A phenylalanine on a β-strand of the target, flanked by aliphatic residues, marked the binding site on this phosphoserine phosphatase from an unclassified Clostridium. The sequence used may represent a single domain of the enzyme. No binder described here was made or assayed, and all structures and binding effects were computed.

Target sequence: MKNLKLVCFDLDDTLIREIHSVMLPCILNGKEKEHSLIQEQEEKGLLDYISADYLRSELLLGLEECKIAQSFLEIAKPLKNIKSVVEALHEQNIKCIVITVGPKQVAKVVCDIWGFDYYYGSDYEVVEGVFTGKILNYIGAEQKIECLQDFCSQGDYNSN

Starting 64-residue minibinder: GIIYLVDENGNIIDEMSPEAAAKGEDNEGLTEEDRAEIERLAAQGDILKAAIVRLLKRALRRYN

Here is the predicted structure of the unmutated complex.
């Protein structure tokens, strides 16, 4: 394992199951039914996943960002033993990061709870602690390699 | 969802979903002890641990 320096985790269906990273804030904002309608259209092929994500972001309008951290563990369905896995990888000098298409604000909460070293996620706009319903910078599946390369180019994380 | 193993230069050197890694369908290069550990972890519901053990052991085989 001489060359292994980093393990990168998706968030949805990798660390958390069933209630995905954008669905959780929709539930907190009382928009579960509206989320389900968008999901149904996406499953029928009537919406591509990027268009569906922009519609889902509109459901977050008015939600206080701090509610995500306050309620995450009550709602989310994480896999077992995430923290001990991260700790074990750190003991081997392996960095752990999260990259998601979903809201970066959810990825941040995941990092804070389980000790991941960094995160990337789509930039759902927050102004004065409140979601506006807009996405400012979308990270799709094609951008994940760019995020990995960006993380590895930050020299300070490689000081060991 | 996917777990990626990444080298020091940002290159993906292996990838697998937690469920696929835990199921044990690719056992090439794993010892019987490795397979037993992965199966025990998966049976206990430790899907993420099982996946990480498989990915790390597979990486060790590929880069020795």
């Amino acid at each position: 394992m001489k060359n292994l320096k980093l393990v990168c985790f998706d968030l949805d269906d990798t660390l958390i199951r069933e209630i995905h990273s954008v669905m959780l804030p929709c539930i907190l904002n009382g928009k579960e039914k509206e989320h389900s309608l968008i999901q149904e259209q996406e499953e029928k092929g009537l919406l591509d996943y990027i268009s569906a994500d922009y519609l889902r972001s509109e459901l977050l309008l008015g939600l206080e960002e701090c509610k995500i951290a306050q309620s995450f563990l009550e709602i989310a369905k994480p896999l077992k033993n995430i923290k001990s896995v991260v700790e074990a990888l750190h003991e081997q000098n392996i960095k752990c990061i999260v990259i998601t298409v979903g809201p970066k604000q959810v990825a941040k909460v995941v990092c804070d709870i389980w000790g991941f070293d960094y995160y990337y996620g789509s930039d759902y706009e927050v102004v004065e602690g409140v979601f506006t319903g807009k996405i400012l910078n979308y990270i799709g599946a094609e951008q994940k390699i760019e995020c990995l390369q960006d993380f590895c180019s930050q020299g300070d994380y490689n000081s060991n | 969802g996917i777990i990626y193993l990444v080298d020091e230069n940002g290159n993906i050197i292996d990838e697998m979903s937690p469920e696929a890694a835990a199921k044990g369908e690719d056992n090439e290069g794993l010892t019987e002890e490795d397979r037993a550990e992965i199966e025990r972890l998966a049976a206990q519901g430790d899907i993420l641990k099982a996946a990480i053990v498989r990915l790390l052991k597979r990486a060790l085989r590929r880069y020795n």

In the starting model, the binder's first strand paired with the target's, Tyr4 hydrogen bonding through its backbone to target Cys8, and Val6 to target Lys5 and Leu6. Binder Ile3, Leu48 and Ile52 lay against that phenylalanine, target Phe9. In each round, a script introduced substitutions into the running best, and the variant was compared with it.

The first round introduced Leu5Lys/Leu48Tyr, which was predicted to make binding far weaker. In the binder's first strand, Leu5 had rested against target Leu4 and Val7, while Leu48, in its third helix, had met target Phe9, Leu15, Leu79, Ile82 and Val85. A charge and a bulky phenol plausibly suited these nonpolar surfaces poorly, but the variant could not be placed reliably, so its contacts were unknown.

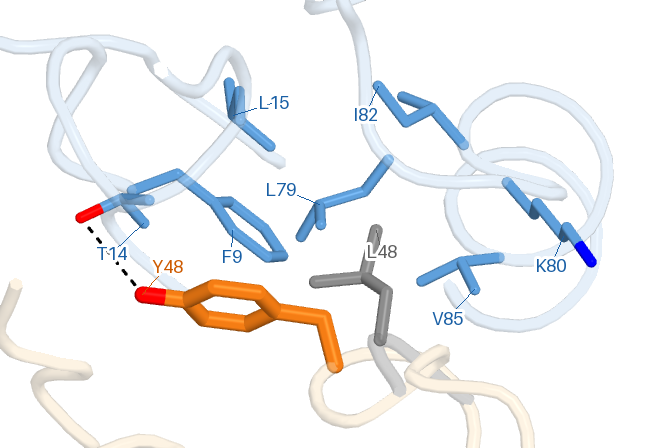
Leu48Tyr near target Phe9, Leu15, Leu79, Ile82 and Val85, with the old side chain gray, the new one orange and target residues blue. Each close-up shows one of several predicted models, with close polar atoms joined by dashes; the text counts only contacts that most of the models share.

Following Gly1Phe/Val6Trp/Gly10Ile, computed affinity turned out much lower. Val6 had touched target Leu6 and Leu148, whereas Trp6 lay against target Asn3 and Leu4 and lacked the valine's backbone bonds. Binder Ile3 and Leu5 now paired with target Cys8 and Leu6, suggesting that the strand had slipped out of register. Phe1 gained contacts around target Asp10, and Ile10 found no lasting partner.

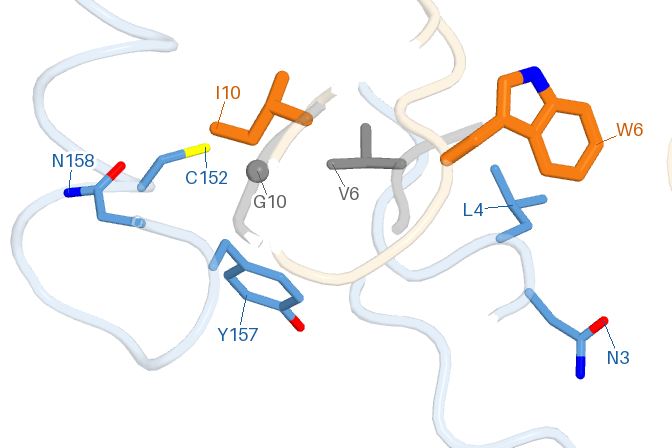
Val6Trp/Gly10Ile near target Asn3, Leu4 and Cys152, with the old binder laid onto the new pose.

If Lys49Asp/Ile52Val were made in the third helix, binding would probably be compromised. Lys49 had lain along target Asn81 and Val85; Asp49 hydrogen bonded to that asparagine but left the valine. The smaller Val52 touched target Leu79 instead of Phe9, and binder Glu19 lost its salt bridge to target Arg17. Shortening both side chains may have cost nonpolar coverage.

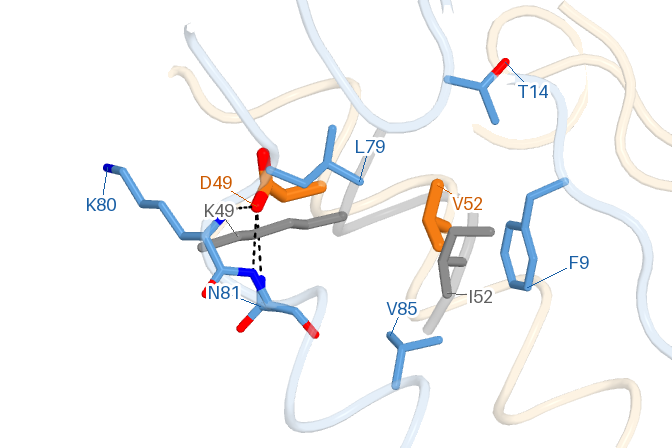
Lys49Asp/Ile52Val near target Phe9, Leu79, Asn81 and Val85, with the old binder laid onto the new pose.

Arg35Lys/Lys49Met/Lys57Arg did not appreciably alter predicted binding. Met49 retained target Val85 and exchanged target Asn81 for Ser84, while positions 35 and 57 remained without persistent contacts. New contacts from binder Pro18 to target Leu79 and binder Ile52 to target Val85 may have offset the loss of the Glu19 salt bridge.

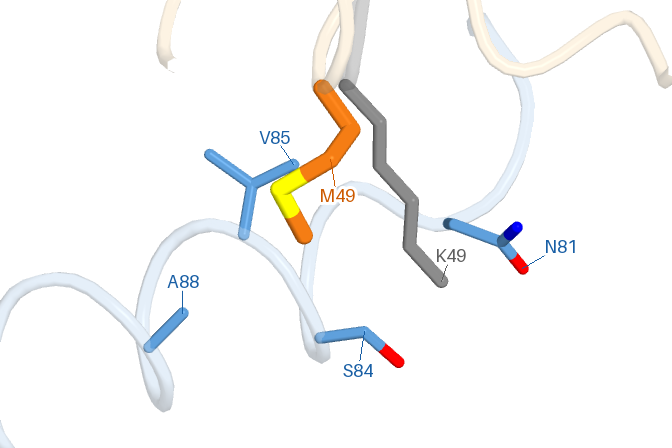
Lys49Met beside target Asn81, Ser84 and Val85.

Ile13Val/Leu48Arg appeared severely detrimental to predicted binding, and no dependable binding mode emerged. Ile13, in the second strand, had only grazed target Leu4. The likelier cause was therefore the charged arginine replacing Leu48 in the hydrophobic cluster around target Phe9, although the two changes were not separated.

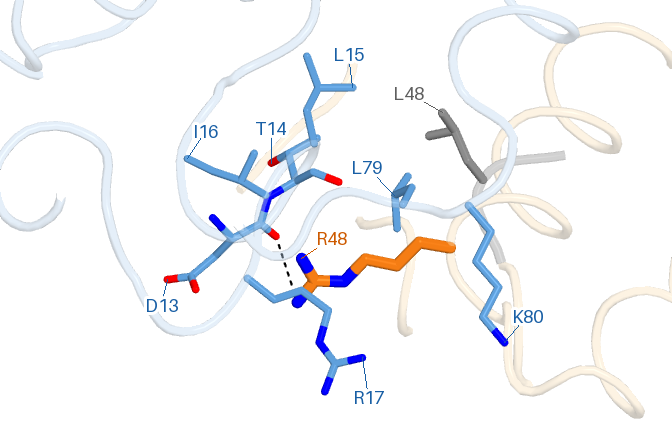
Leu48Arg near target Leu15, Arg17 and Leu79.

The Ile3Leu/Asp7Ser form was expected to grip the target less tightly. Leu3 kept the isoleucine's contacts with target Phe9 and Thr14, but Ser7 only brushed target Asn3, against which Asp7 had rested. That loss may have contributed, as may the lower strand propensity of leucine relative to β-branched isoleucine.

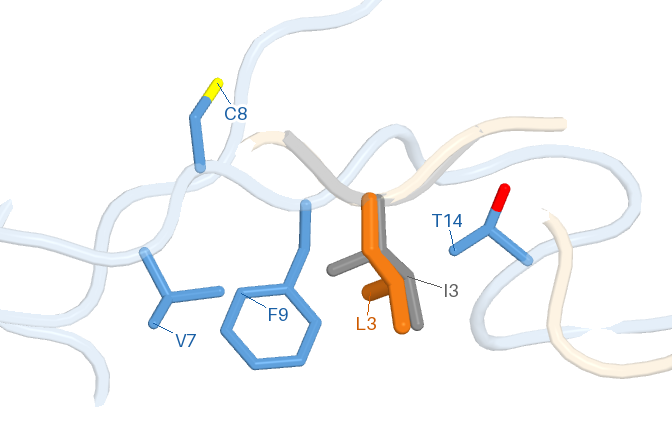
Ile3Leu beside target Phe9 and Thr14.

On the next prediction, Lys49Met/Leu55Phe would make binding stronger, and it became the running best. Met49 added target Leu79 and Ile82 to the lysine's partners, as suits a flexible, uncharged chain. The binder shifted, bringing Tyr4 against target Ile145 and Leu148 while giving up contacts with target Thr14 and the Glu19 salt bridge. Position 55 had no sustained contact before or after. However, Lys49Met had brought no gain in its earlier combination, so Phe55 may have contributed indirectly.

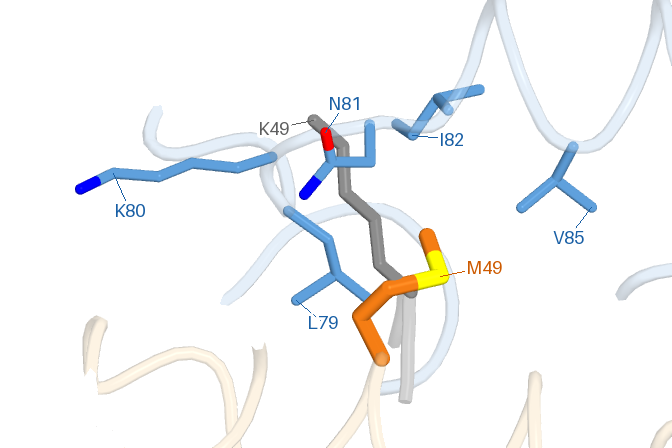
Lys49Met among target Leu79, Asn81, Ile82 and Val85, with the old binder laid onto the new pose.

Modelled affinity after Gly1Ser/Ile3Tyr/Val6Tyr was much lower. Ser1 gained hydrogen bonds to target Asp10 and Thr14, but Tyr3 moved from target Phe9 to Cys8 and Leu148, and binder Tyr4 lost its side-chain contacts. Tyr6 touched target Leu4 without the valine's backbone bonds. As with tryptophan, an aromatic residue at position 6 coincided with an apparent change of register.

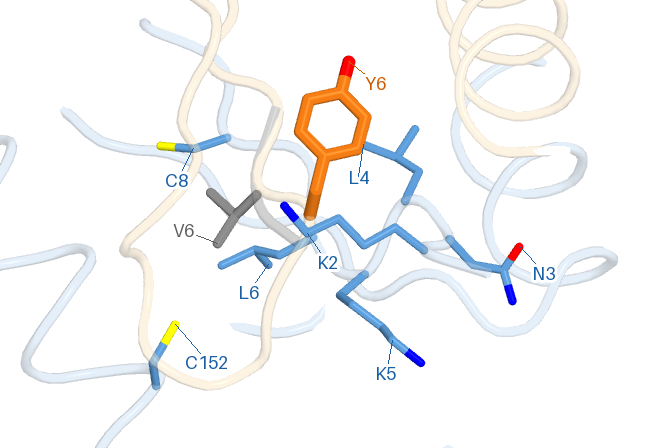
Val6Tyr near target Leu4, Lys5 and Leu6.

Were Leu41Ile/Gln44Glu/Ala59Gly introduced, binding would probably be greatly impaired. In the second helix, Ile41 stayed against target Asn81, and Glu44 gained a hydrogen bond to it. However, binder Leu48 lost target Arg17 and Leu79, and Met49 lost target Asn81. Position 59 was marginal to the interface, but glycine there may have destabilized the third helix.

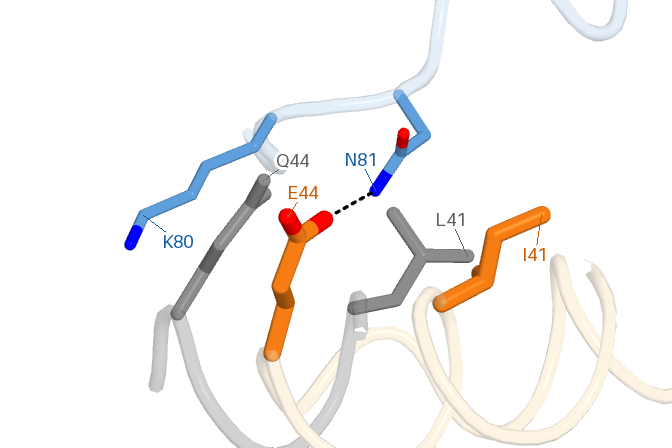
Leu41Ile/Gln44Glu beside target Lys80 and Asn81.

In this binder, Glu25Ser/Asn27Leu left predicted binding essentially unchanged. Both positions lay in a loop that did not engage the target before or after substitution, which probably explained their tolerance.

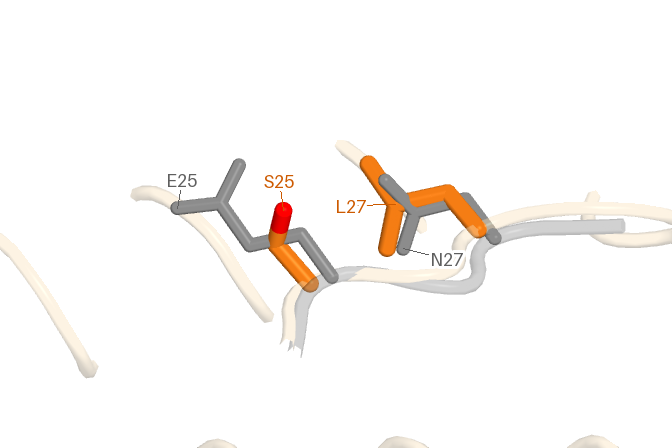
Glu25Ser/Asn27Leu, with no target residue close enough to be drawn.

Leu48Gly/Leu56Phe appeared detrimental to computed binding. In the third helix, Phe56 extended the leucine's contact with target Val7 to Phe9, Val85 and Leu89. Gly48, however, scarcely reached target Leu79 and lost target Arg17. Removing that side chain, and placing glycine in a helix, may have outweighed the added aromatic contacts.

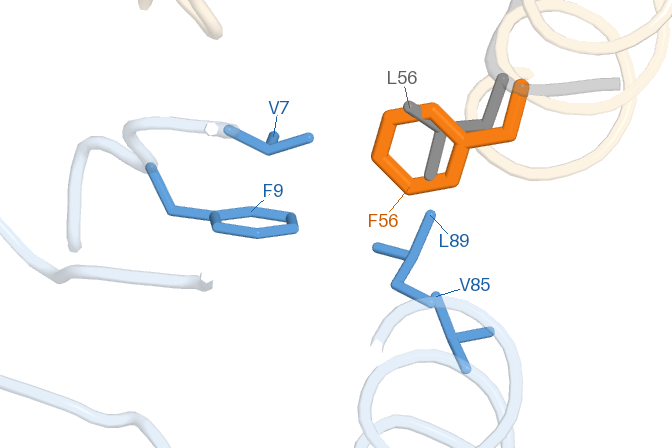
Leu56Phe among target Val7, Phe9, Val85 and Leu89.

The Ile12Leu/Leu56Gln/Leu60Val form was predicted to hold the target far less tightly. Binder position 12, in a loop, lost target Leu148, and position 60 lost target Gln92. Gln56 hydrogen bonded to that glutamine instead of covering target Val7. This bond and a restored Glu19 salt bridge apparently did not compensate for the lost nonpolar contacts.

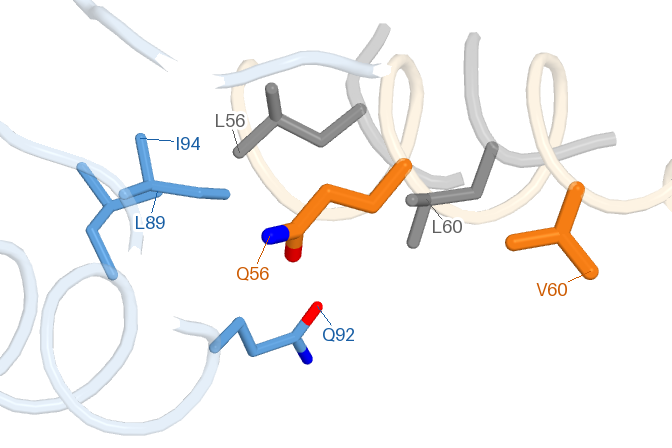
Leu56Gln/Leu60Val near target Leu89, Gln92 and Ile94, with the old binder laid onto the new pose.

Gly1Met/Gln44His/Met49Ile would, by prediction, make binding weaker. Met1 reached target Thr14 and position 44 remained peripheral, but Ile49 made only glancing contacts where methionine had lain against target Leu79, Asn81, Ile82 and Val85. The branched side chain probably lacked the reach. Binder Asp46 also traded a hydrogen bond to the target Lys80 backbone for a salt bridge with target Arg17.

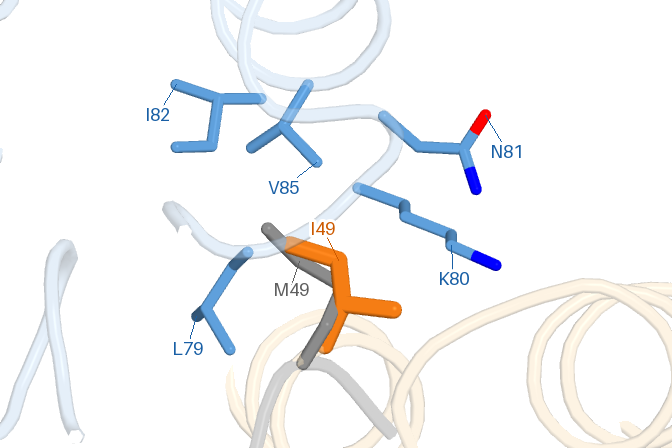
Met49Ile near target Leu79, Asn81, Ile82 and Val85.

Expected affinity following Glu8Gln/Leu60Met turned out about the same, and the variant was not retained. Gln8, in the loop after the first strand, preserved the bonds to target Asn3 and added one to the target Met1 backbone. Met60 touched target Ile94 as well as Gln92. These additions at the edge of the site seemed to count for little.

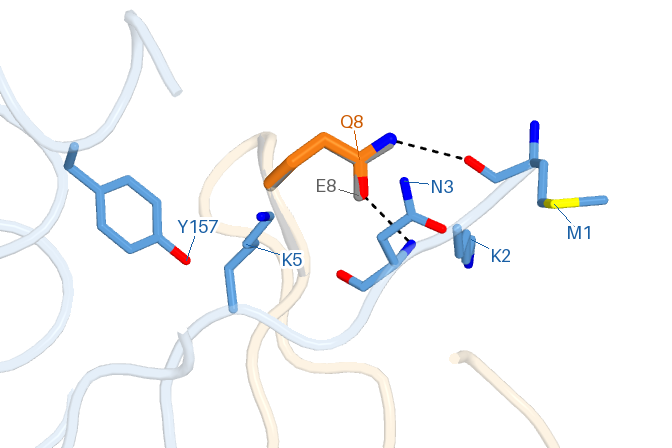
Glu8Gln near target Met1 and Asn3.

If Arg35Lys/Leu41Ile were made, binding would probably be improved, and this variant became the running best. Position 35 stayed clear of the target, and Ile41 touched target Asn81 more lightly than leucine had. Nearby, binder Gln44 gained hydrogen bonds to target Lys80 and Asn81, suggesting that the second helix had settled more favorably. Both substitutions had appeared in variants that brought no gain, and neither could be credited alone.

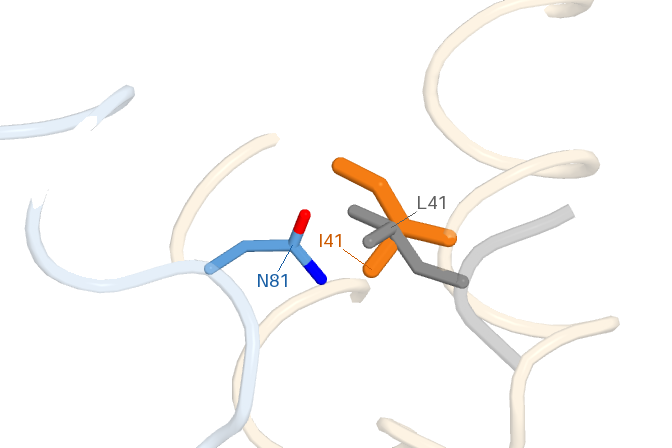
Leu41Ile beside target Asn81.

Tyr4Phe/Leu5Pro/Asp46Asn sharply reduced modelled binding. Phe4 remained paired with target Cys8 but lost target Ile145, and Pro5, a residue poorly suited to strands, withdrew from target Leu4 and Val7. In the loop before the third helix, Asp46 had bonded to target Lys80 and Asn81, whereas Asn46 kept only the bond to the lysine's backbone. The Gln44 bonds also disappeared, so both main contact regions were affected.

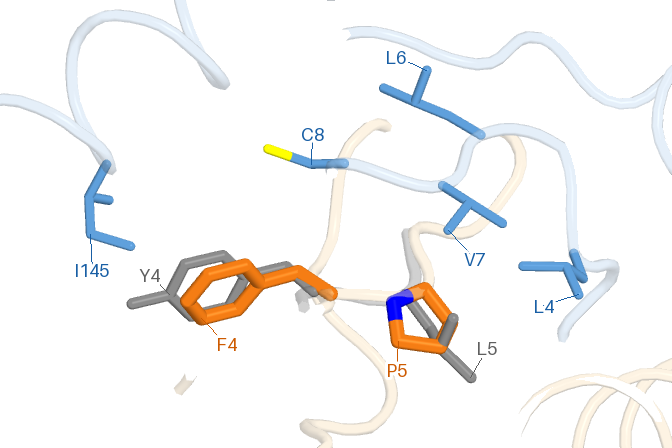
Tyr4Phe/Leu5Pro near target Leu4, Val7, Cys8 and Ile145.

Gly10Met/Leu60Tyr appeared highly unfavorable for predicted binding. Met10 made fuller contact with target Cys152 and Tyr157 than glycine had, and position 60 remained marginal. Binder Tyr4 lost target Ile145, and Glu8 lost a bond to target Asn3. The contacts did not fully explain so large a drop; the loop between the binder's strands may have needed the backbone freedom of glycine.

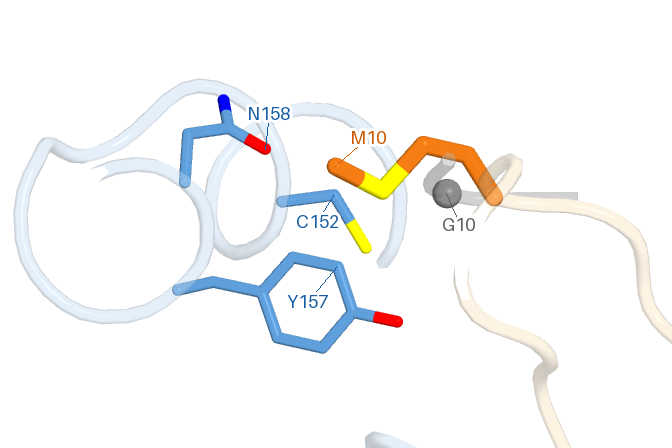
Gly10Met beside target Cys152 and Tyr157.

The Glu19His/Gly24Ser/Asn27Leu form was predicted to grip the target more tightly and became the running best. Glu19, in the first helix, had sat close to the like-charged target Asp13. His19 instead rested against that aspartate and hydrogen bonded to its backbone. Positions 24 and 27 remained away from the target, so relief of repulsion was the likeliest explanation, though it was not isolated.

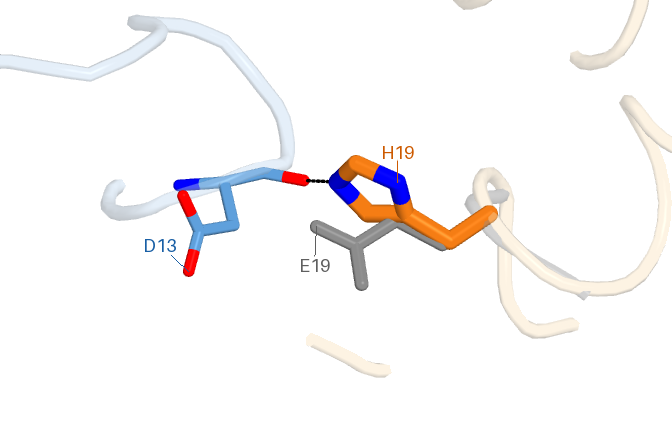
Glu19His beside target Asp13.

On this prediction, Glu8Asp/Gln44Glu/Leu60Ile would make binding much the same, and the running best was kept. Asp8 maintained backbone pairing with target Asn3 and touched target Lys5, while Glu44 reproduced the glutamine's bonds to target Lys80 and Asn81. Ile60 settled against target Gln92 and Ile94, where leucine had been marginal, without evident benefit.

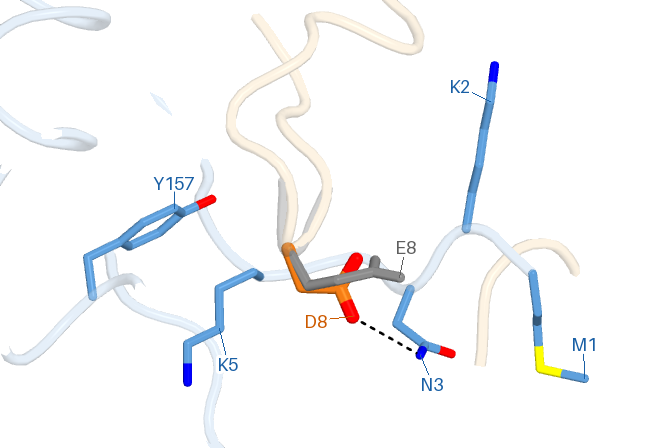
Glu8Asp near target Asn3 and Lys5.

The best design overall carried Glu19His/Gly24Ser/Asn27Leu/Arg35Lys/Leu41Ile/Lys49Met/Leu55Phe. Its interface was modelled with confidence, and it was predicted to bind far better than the starting design.

Final sequence: GIIYLVDENGNIIDEMSPHAAAKSEDLEGLTEEDKAEIERIAAQGDILMAAIVRFLKRALRRYN

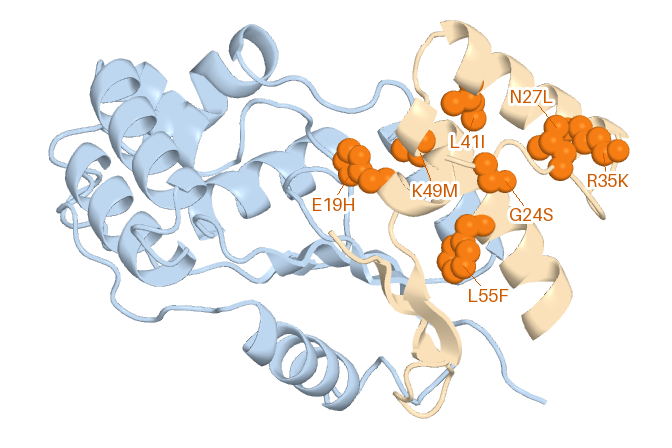
The final complex, with the target pale blue, the binder pale orange and side chains that differ from the start shown as orange spheres.

Although substitutions were always tested in combination, the predictions favored a binder strand paired in register with target Asn3 to Cys8. This strand carried Ile3 against target Phe9, Tyr4 against target Ile145, Leu5 against target Leu4 and Val7, and a compact Val6 against target Leu6 and Leu148. The following loop fared best with Gly10 and Ile12. Around target Leu79 to Val85, the favored binder side chains were aliphatic at 48 and long, flexible and nonpolar at 49, with Asp46 and a glutamine or glutamate at 44 supplying hydrogen bonds. A hydrophobic residue at 56 covered target Val7, and histidine at 19 suited target Asp13 better than an acid.

The predictions disfavored variants with aromatic residues at binder position 6, lysine or proline at 5, tyrosine, arginine or glycine at 48, shorter side chains at 49, or glycine in the third helix. Added contacts at the margins did not rescue designs that disturbed the strand pairing or the nonpolar interface.